# Mutational analysis of a minibinder against a bacterial ACB domain-containing protein

The target was an ACB domain-containing protein from Bacteria.

Target sequence: MNLDDNFKSAADRATKLPKRPPNDILLQLYALYKQGNEGDVTGDRPGFADFEGRAKFDAWNKIKGKSNDEAKQEYISLVEKLEQEAAG

Starting binder sequence: DTLSERLYSLIQRFLDILQDLDDGLSESTAITIIAMSKELENISEDDTGDLIEIARTLLPYASKIVKKSGNGEEIEKLYKEMEELLELIEKED

Predicted starting complex, target first:
């Protein structure tokens, strides 16, 4: 299976985890998914009242410069780690 | 304690409880809760306007959790206390 197939599979499996990941891990998953699909974050940081938007922007901006393929691999690894923790 | 200081403490307690909840939250809701907690770290207890903004954002999430959760007695008590405090603050302004 190629990287893109594994990434799509991981994204599907992430929606089916038996427990919701910790909140900071949710942001990490979001950021890696966006970096993998779209590359570096663009635009301005959202305004104060957009709390979710600011958190998502900040998480994505933190990994700015990471290649799409590297982000996809890290996404896959994080999902696999979460699946392994749910099995234990 | 000023009303603003009471609101800050109540928001902090509420967010701490909500962040520890393991059930019923959508991804969007969970992210919003952690985002509000991070923003609170940078807000003074005297910053009434920002505190009201956070509290008003928080209340709809708390309302959903109170309706769904069997462990909601503490959350329900905090929700009602926050509503009353916000009404008091807005009337006193």
């Amino acid at each position: 299976m190629n990287l893109d197939d594994n990434f799509k599979s991981a994204a599907d499996r992430a929606t089916k985890l038996p427990k919701r990941p910790p909140n900071d891990i949710l942001l990490q998953l979001y950021a890696l998914y966006k970096q993998g699909n779209e590359g570096d974050v663009t635009g301005d940081r959202p305004g104060f009242a957009d709390f979710e938007g600011r958190a998502k922007f900040d998480a994505w901006n933190k990994i700015k410069g990471k290649s799409n393929d590297e982000a996809k691999q890290e996404y896959i690894s994080l999902v696999e780690k979460l699946e392994q923790e749910a099995a234990g | 304690d000023t009303l603003s200081e009471r609101l800050y403490s109540l928001i902090q307690r509420f967010l701490d409880i909500l962040q520890d909840l393991d059930d019923g939250l959508s991804e969007s809701t969970a992210i919003t809760i952690i985002a509000m907690s991070k923003e609170l770290e940078n807000i003074s207890e005297d910053d009434t306007g920002d505190l009201i903004e956070i509290a008003r954002t928080l209340l709809p999430y708390a309302s959903k959790i109170v309706k769904k959760s069997g462990n909601g007695e503490e959350i329900e008590k905090l929700y009602k206390e926050m509503e009353e405090l916000l009404e008091l603050i807005e009337k006193e302004d």

All structures and binding outcomes were predicted by computation, and none was measured.

## 1. M36R

In the M36R variant, predicted recognition of the target was far poorer than in the parent sequence, here the starting binder. Met36, in the binder's second helix, had rested against target Phe51; with arginine, no reliable complex was obtained. A long, charged side chain probably suited this aromatic surface poorly.

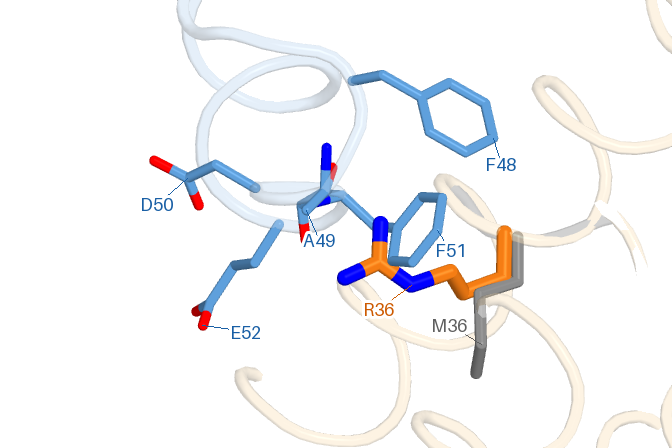
M36R overlaid on the parent's pose near target Phe48 and Phe51, with the old side chain gray, the new one orange and target residues blue. The close-ups each come from a single predicted structure, whose polar contacts are dashed; the discussion ignores those that don't recur across predictions.

## 2. E39D

Predicted affinity following E39D turned out much lower. Binder Glu39, also in helix 2, had formed salt bridges with target Arg45 and Arg54 while lying against Phe48 and Phe51. Aspartate kept the charge but left the binding mode uncertain, suggesting that glutamate's extra methylene was needed to reach the arginines.

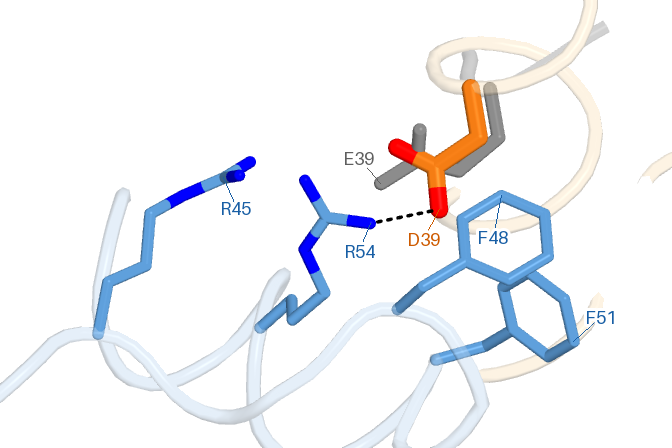
E39D with target Arg45, Phe48, Phe51 and Arg54.

## 3. S28V, I31N and D50S

Following S28V, I31N and D50S, computed affinity decreased sharply relative to the parent sequence. In helix 2, binder Ser28 had hydrogen-bonded to target Glu52, and Ile31 had contacted Leu27 and Glu52; in helix 3, binder Asp50 had touched target Phe48. The variant had no dependable placement. Losing the hydroxyl or the hydrophobic isoleucine could have been responsible, but the effects were not separable.

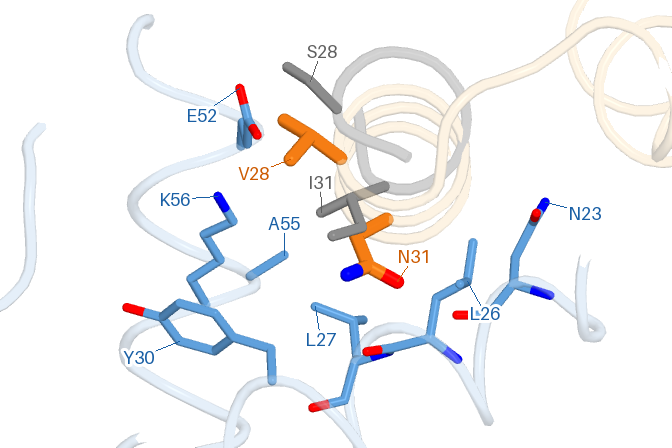
I31N and S28V overlaid on the parent's pose near target Leu26, Leu27 and Glu52.

## 4. E39Q

E39Q was predicted to be strongly unfavorable for binding, and no well-defined complex emerged. Glutamine matches the length of binder Glu39 but cannot form salt bridges with target Arg45 and Arg54. Together with E39D, this implied that both charge and reach mattered.

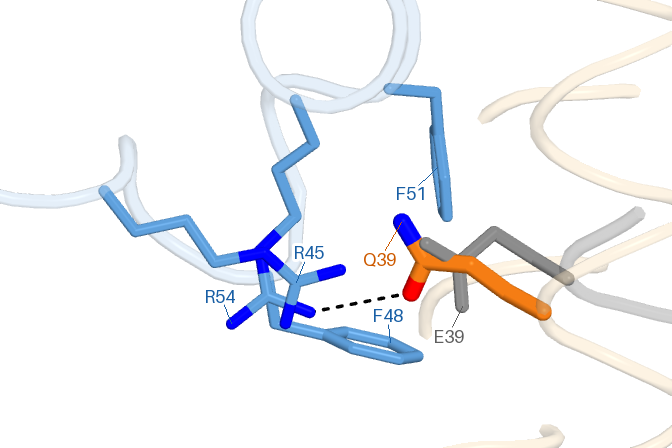
E39Q with target Arg45, Phe48, Phe51 and Arg54.

## 5. E39W

Following E39W, the binder was expected to bind far more weakly, and its position on the target was unresolved. Tryptophan might in principle stack with target Phe48 or Phe51, but it put a bulky, uncharged ring where glutamate had paired with two arginines.

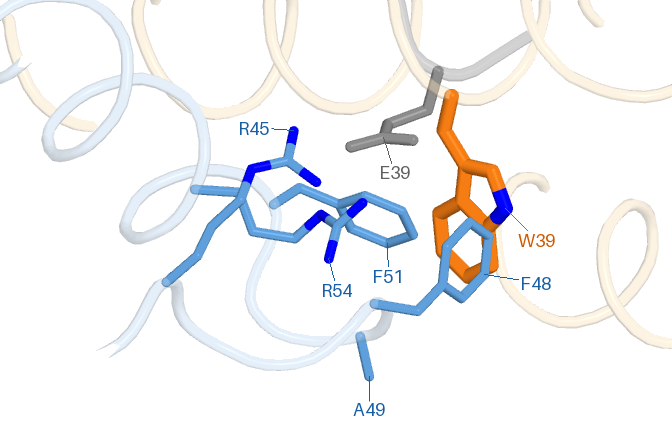
E39W overlaid on the parent's pose near target Arg45, Phe48, Phe51 and Arg54.

## 6. E27K, I34V and A35H

With E27K, I34V and A35H, the complex was predicted to be much less stable. Along helix 2, binder Glu27, Ile34 and Ala35 had contacted target Leu26, Asn23 and Phe51, respectively. No trustworthy arrangement remained. Histidine may have crowded Phe51, although the charge reversal or the shorter valine could also have contributed.

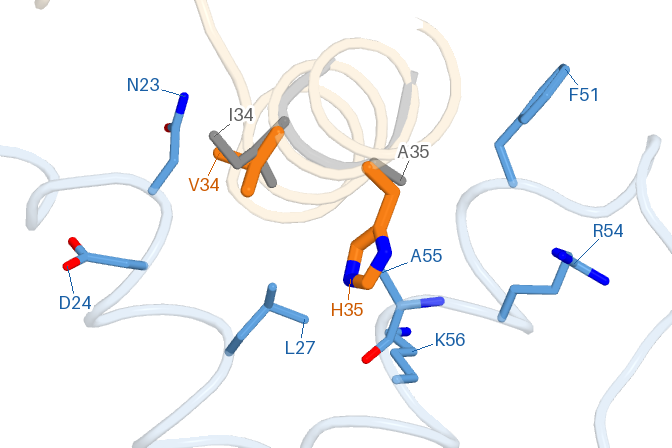
A35H and I34V overlaid on the parent's pose near target Asn23, Leu27 and Phe51.

## 7. E39P

In the E39P variant, modelled recognition was far poorer than in the parent sequence, with no credible docking geometry. Proline removed the carboxylate that had engaged target Arg45 and Arg54. Lacking a backbone amide hydrogen, it may also have distorted the binder's second helix.

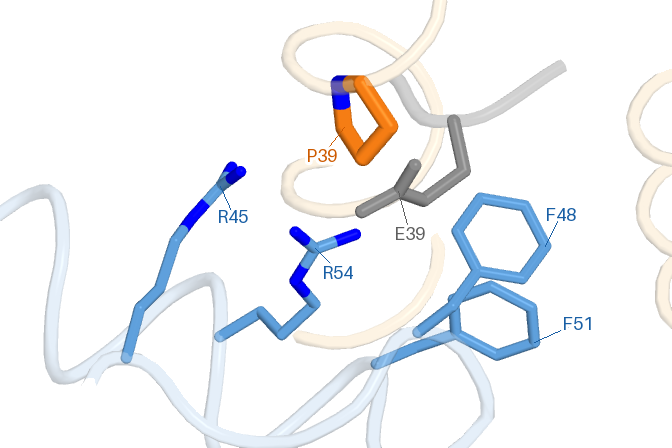
E39P with target Arg45, Phe48, Phe51 and Arg54.

## 8. I34Y

Predicted affinity following I34Y turned out much higher. Whereas binder Ile34 had contacted only target Asn23, tyrosine lay against Asn23, Asp24 and Leu27. Its broad ring and polar tip plausibly suited this mixed polar and hydrophobic helical surface. Binder Ile31 also gained contact with target Leu26, while Glu39 lost contact with Phe48. This variant became the parent sequence.

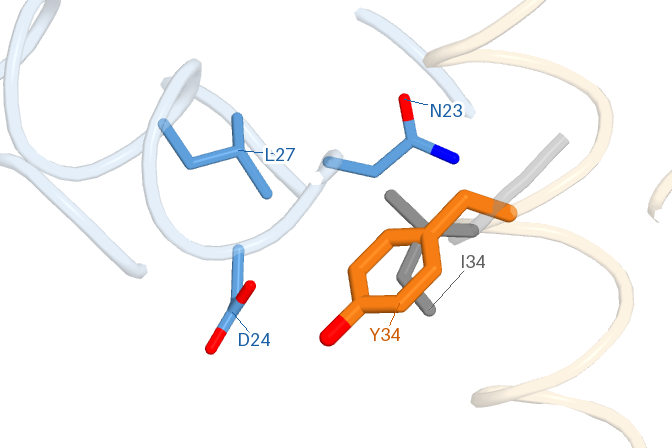
I34Y with target Asn23, Asp24 and Leu27.

## 9. A35G

Following A35G, computed affinity was roughly maintained relative to the parent sequence. Binder Ala35 had sat against target Phe51, whereas glycine only grazed Phe51 and Ala55, and binder Glu39 came near the like-charged target Asp58. The methyl group was apparently dispensable, but the mutation was not retained.

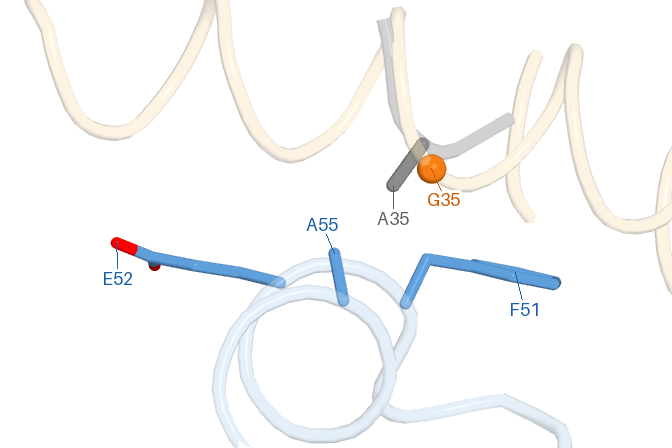
A35G with target Phe51, Glu52 and Ala55.

## 10. S28F, E39D and I43R

The combination of S28F, E39D and I43R was predicted to be highly unfavorable and gave no reliable complex. It removed the serine that bonded to target Glu52, shortened the partner of Arg45 and Arg54, and placed a charge where binder loop residue Ile43 had met target Phe48. E39D alone had been very damaging in an earlier background, so little could be concluded about the other two.

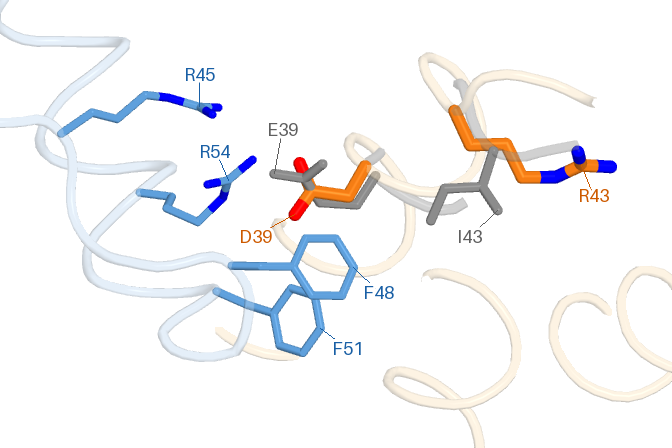
E39D and I43R with target Arg45, Phe48, Phe51 and Arg54.

## 11. D50K

Following D50K, the binder was predicted to bind more strongly. Both aspartate and lysine at this helix 3 position contacted target Phe48, and binder Glu39 now regained its contact with that ring. Lysine's longer aliphatic stem may have covered the aromatic surface better; no new salt bridge appeared. D50K joined I34Y in the parent sequence.

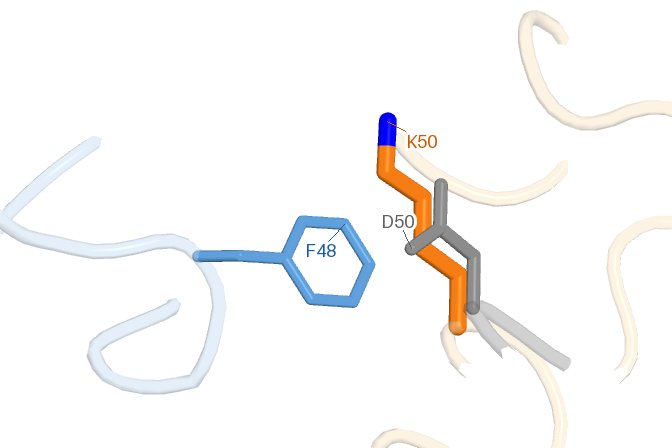
D50K with target Phe48.

## 12. A30G

With A30G, the modelled complex was about as stable as before. Binder Ala30, in helix 2, had only brushed target Arg20 and Asn23, while glycine made a backbone hydrogen bond to Asn23. Glycine's lower helix propensity may have offset that gain. The parent sequence was kept.

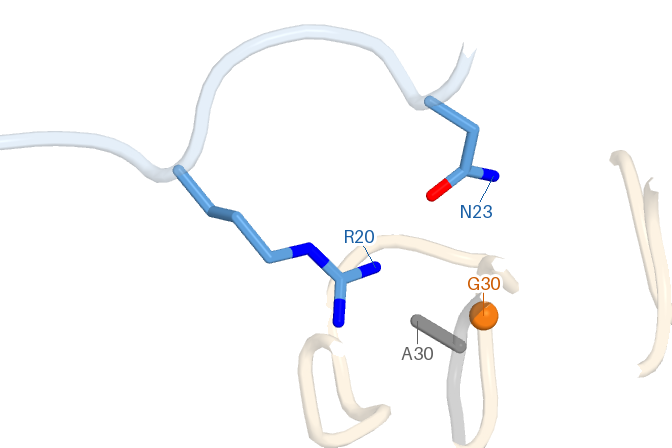
A30G with target Arg20 and Asn23.

## 13. S26P

In the S26P variant, predicted recognition was essentially equal to that of the parent sequence. Binder Ser26, in the loop before helix 2, had made no persistent target contact, and proline scarcely reached target Arg20. This peripheral site seemed to tolerate a rigid residue, which was not carried forward.

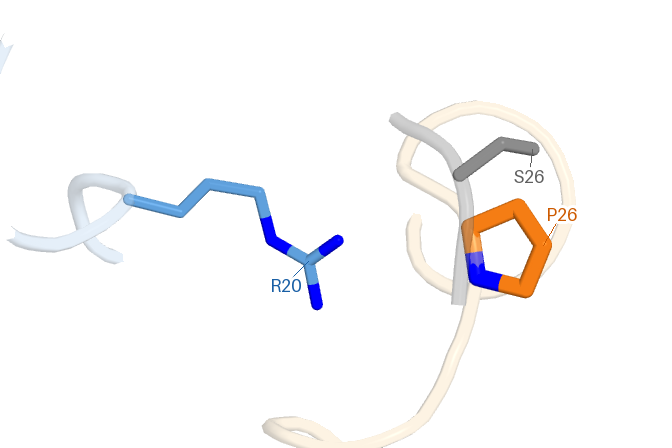
S26P with target Arg20.

## 14. F14L, S26P and M36A

Computed affinity following F14L, S26P and M36A turned out nearly unchanged, and none was retained. Binder position 14, in helix 1, made no lasting target contact with either residue, and Pro26 again skimmed target Arg20. Ala36 still met target Phe51, now joined by binder Thr32. Methionine's length therefore seemed unnecessary here, suggesting that M36R had suffered from arginine's charge or bulk.

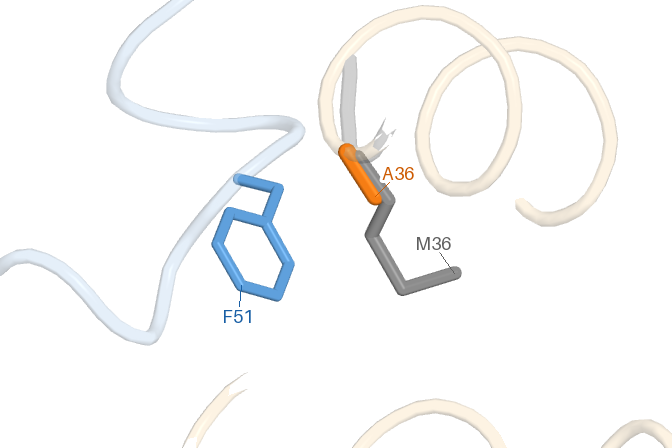
M36A with target Phe51.

## 15. A30K

Following A30K, predicted affinity stayed close to that of the parent sequence. Unlike the lightly touching alanine, lysine lay against target Arg20, bringing like charges together. Binder Glu27 gained a salt bridge to Arg20, but binder Leu25 lost its backbone hydrogen bond to it, and Glu27 and Ile31 lost contact with target Leu26. These changes may have cancelled, and the mutation was not adopted.

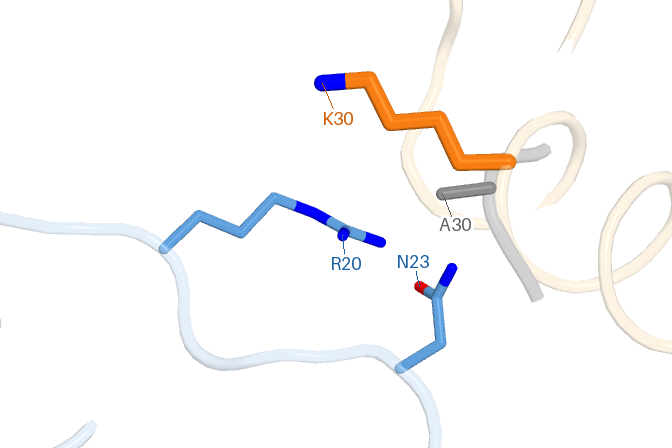
A30K with target Arg20 and Asn23.

## 16. K38L

K38L had no appreciable effect on predicted binding and was not kept. Although binder position 38 adjoined Glu39 in helix 2, neither lysine nor leucine consistently touched the target, so the added hydrophobicity presumably had no surface to cover.

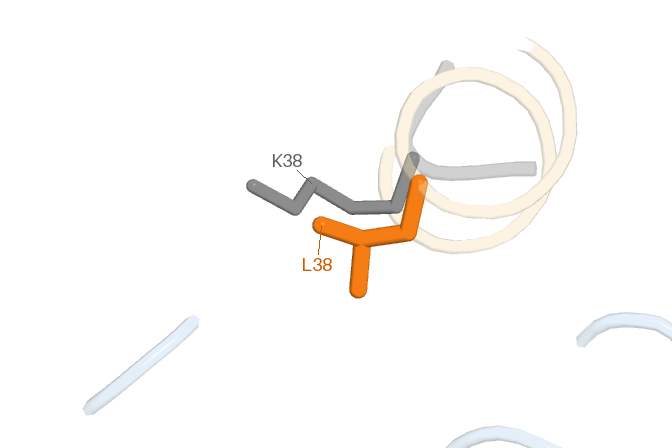
K38L, with no target residue close enough to be drawn.

## 17. D22G, Y34D and E39Q

Following D22G, Y34D and E39Q, the binder was expected to bind more weakly. In the binder's loop, Gly22 replaced aspartate's marginal contact with target Arg20 by a backbone hydrogen bond. Asp34 hardly reached target Asn23 and lost tyrosine's contact with Leu27, while binder Ile31 left target Leu26. Gln39 remained against target Phe48 and Phe51 but formed neither salt bridge.

The losses at positions 34 and 39 agreed with earlier variants, though their shares were unknown. The contacts did not explain why the decline was milder than with E39Q alone in the starting binder. The parent sequence was unchanged.

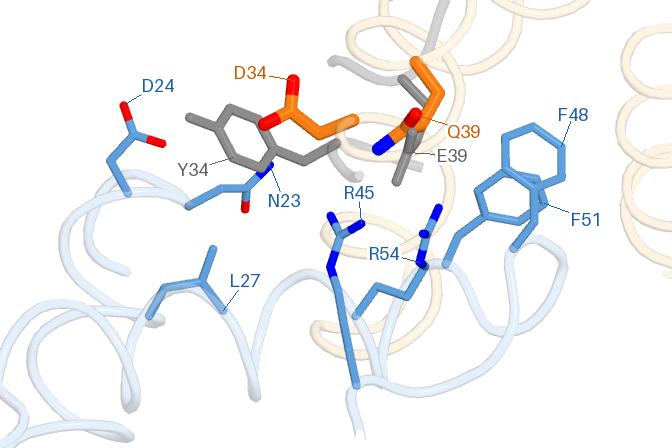
E39Q and Y34D with target Asn23, Leu27, Arg45 and Arg54.

## 18. E41K

With E41K, the complex was predicted to be about as stable as before. Neither residue at this helix 2 position maintained contact with the target, which probably explained why reversing the charge mattered so little. The mutation was not retained.

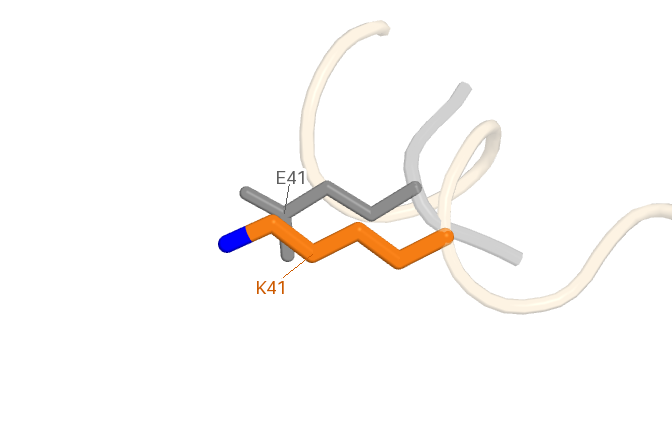
E41K, with no target residue close enough to be drawn.

## 19. L25M, A30G and E53I

In the variant carrying L25M, A30G and E53I, predicted recognition was improved over the parent sequence. Binder Met25 preserved leucine's backbone hydrogen bond to target Arg20, and Gly30 again bonded to Asn23. In helix 3, Glu53 had contacted only target Phe48, whereas isoleucine reached Phe48, Ala49 and Phe51. This wider hydrophobic contact was a plausible source of the gain, particularly as A30G alone had been neutral, but E53I was never isolated. All three were retained.

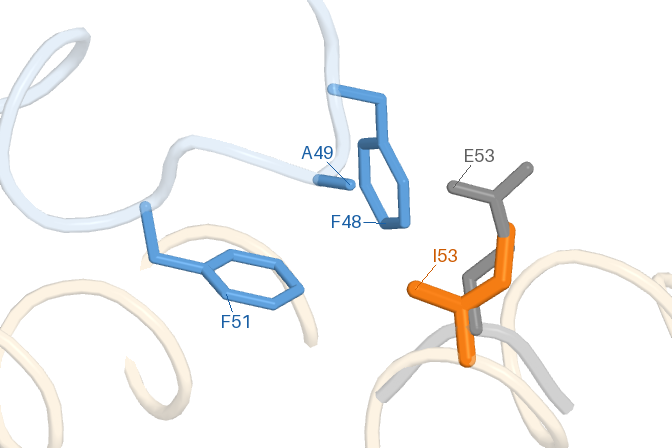
E53I with target Phe48, Ala49 and Phe51.

## The final design and the target's preferences

The best design carried L25M, A30G, I34Y, D50K and E53I. It was predicted to bind far better than the starting binder, through a confidently modelled interface.

Final binder sequence: DTLSERLYSLIQRFLDILQDLDDGMSESTGITIYAMSKELENISEDDTGKLIIIARTLLPYASKIVKKSGNGEEIEKLYKEMEELLELIEKED

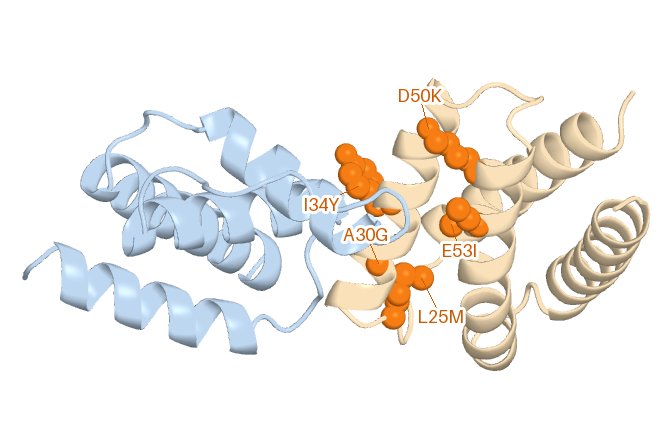
The final complex, with the target pale blue, the binder pale orange and side chains differing from the start shown as orange spheres.

The predictions favored glutamate at binder position 39, with the charge and length to bridge target Arg45 and Arg54. They also favored largely nonpolar cover for target Phe48 and Phe51, supplied by binder Ala35, Met36, Ile43, Ile53, Ile54, Thr57 and Lys50, whose stem probably served that role. At position 34, a large aromatic residue, tyrosine, was preferred against target Asn23, Asp24 and Leu27.

Binder Ile31 contacted target Leu26, Leu27 and Glu52, and Ser28 hydrogen-bonded to Glu52; both seemed worth preserving, although neither was mutated alone. At the edge, target Arg20 formed a salt bridge with binder Asp22 and a hydrogen bond with the Met25 backbone, while target Asn23 bonded to the Gly30 backbone.

The predictions argued against shortening, neutralizing or enlarging Glu39, against arginine at position 36 and, less certainly, against aspartate at 34 or histidine at 35. The single mutations tried at binder positions 26, 30, 38 and 41 made little predicted difference.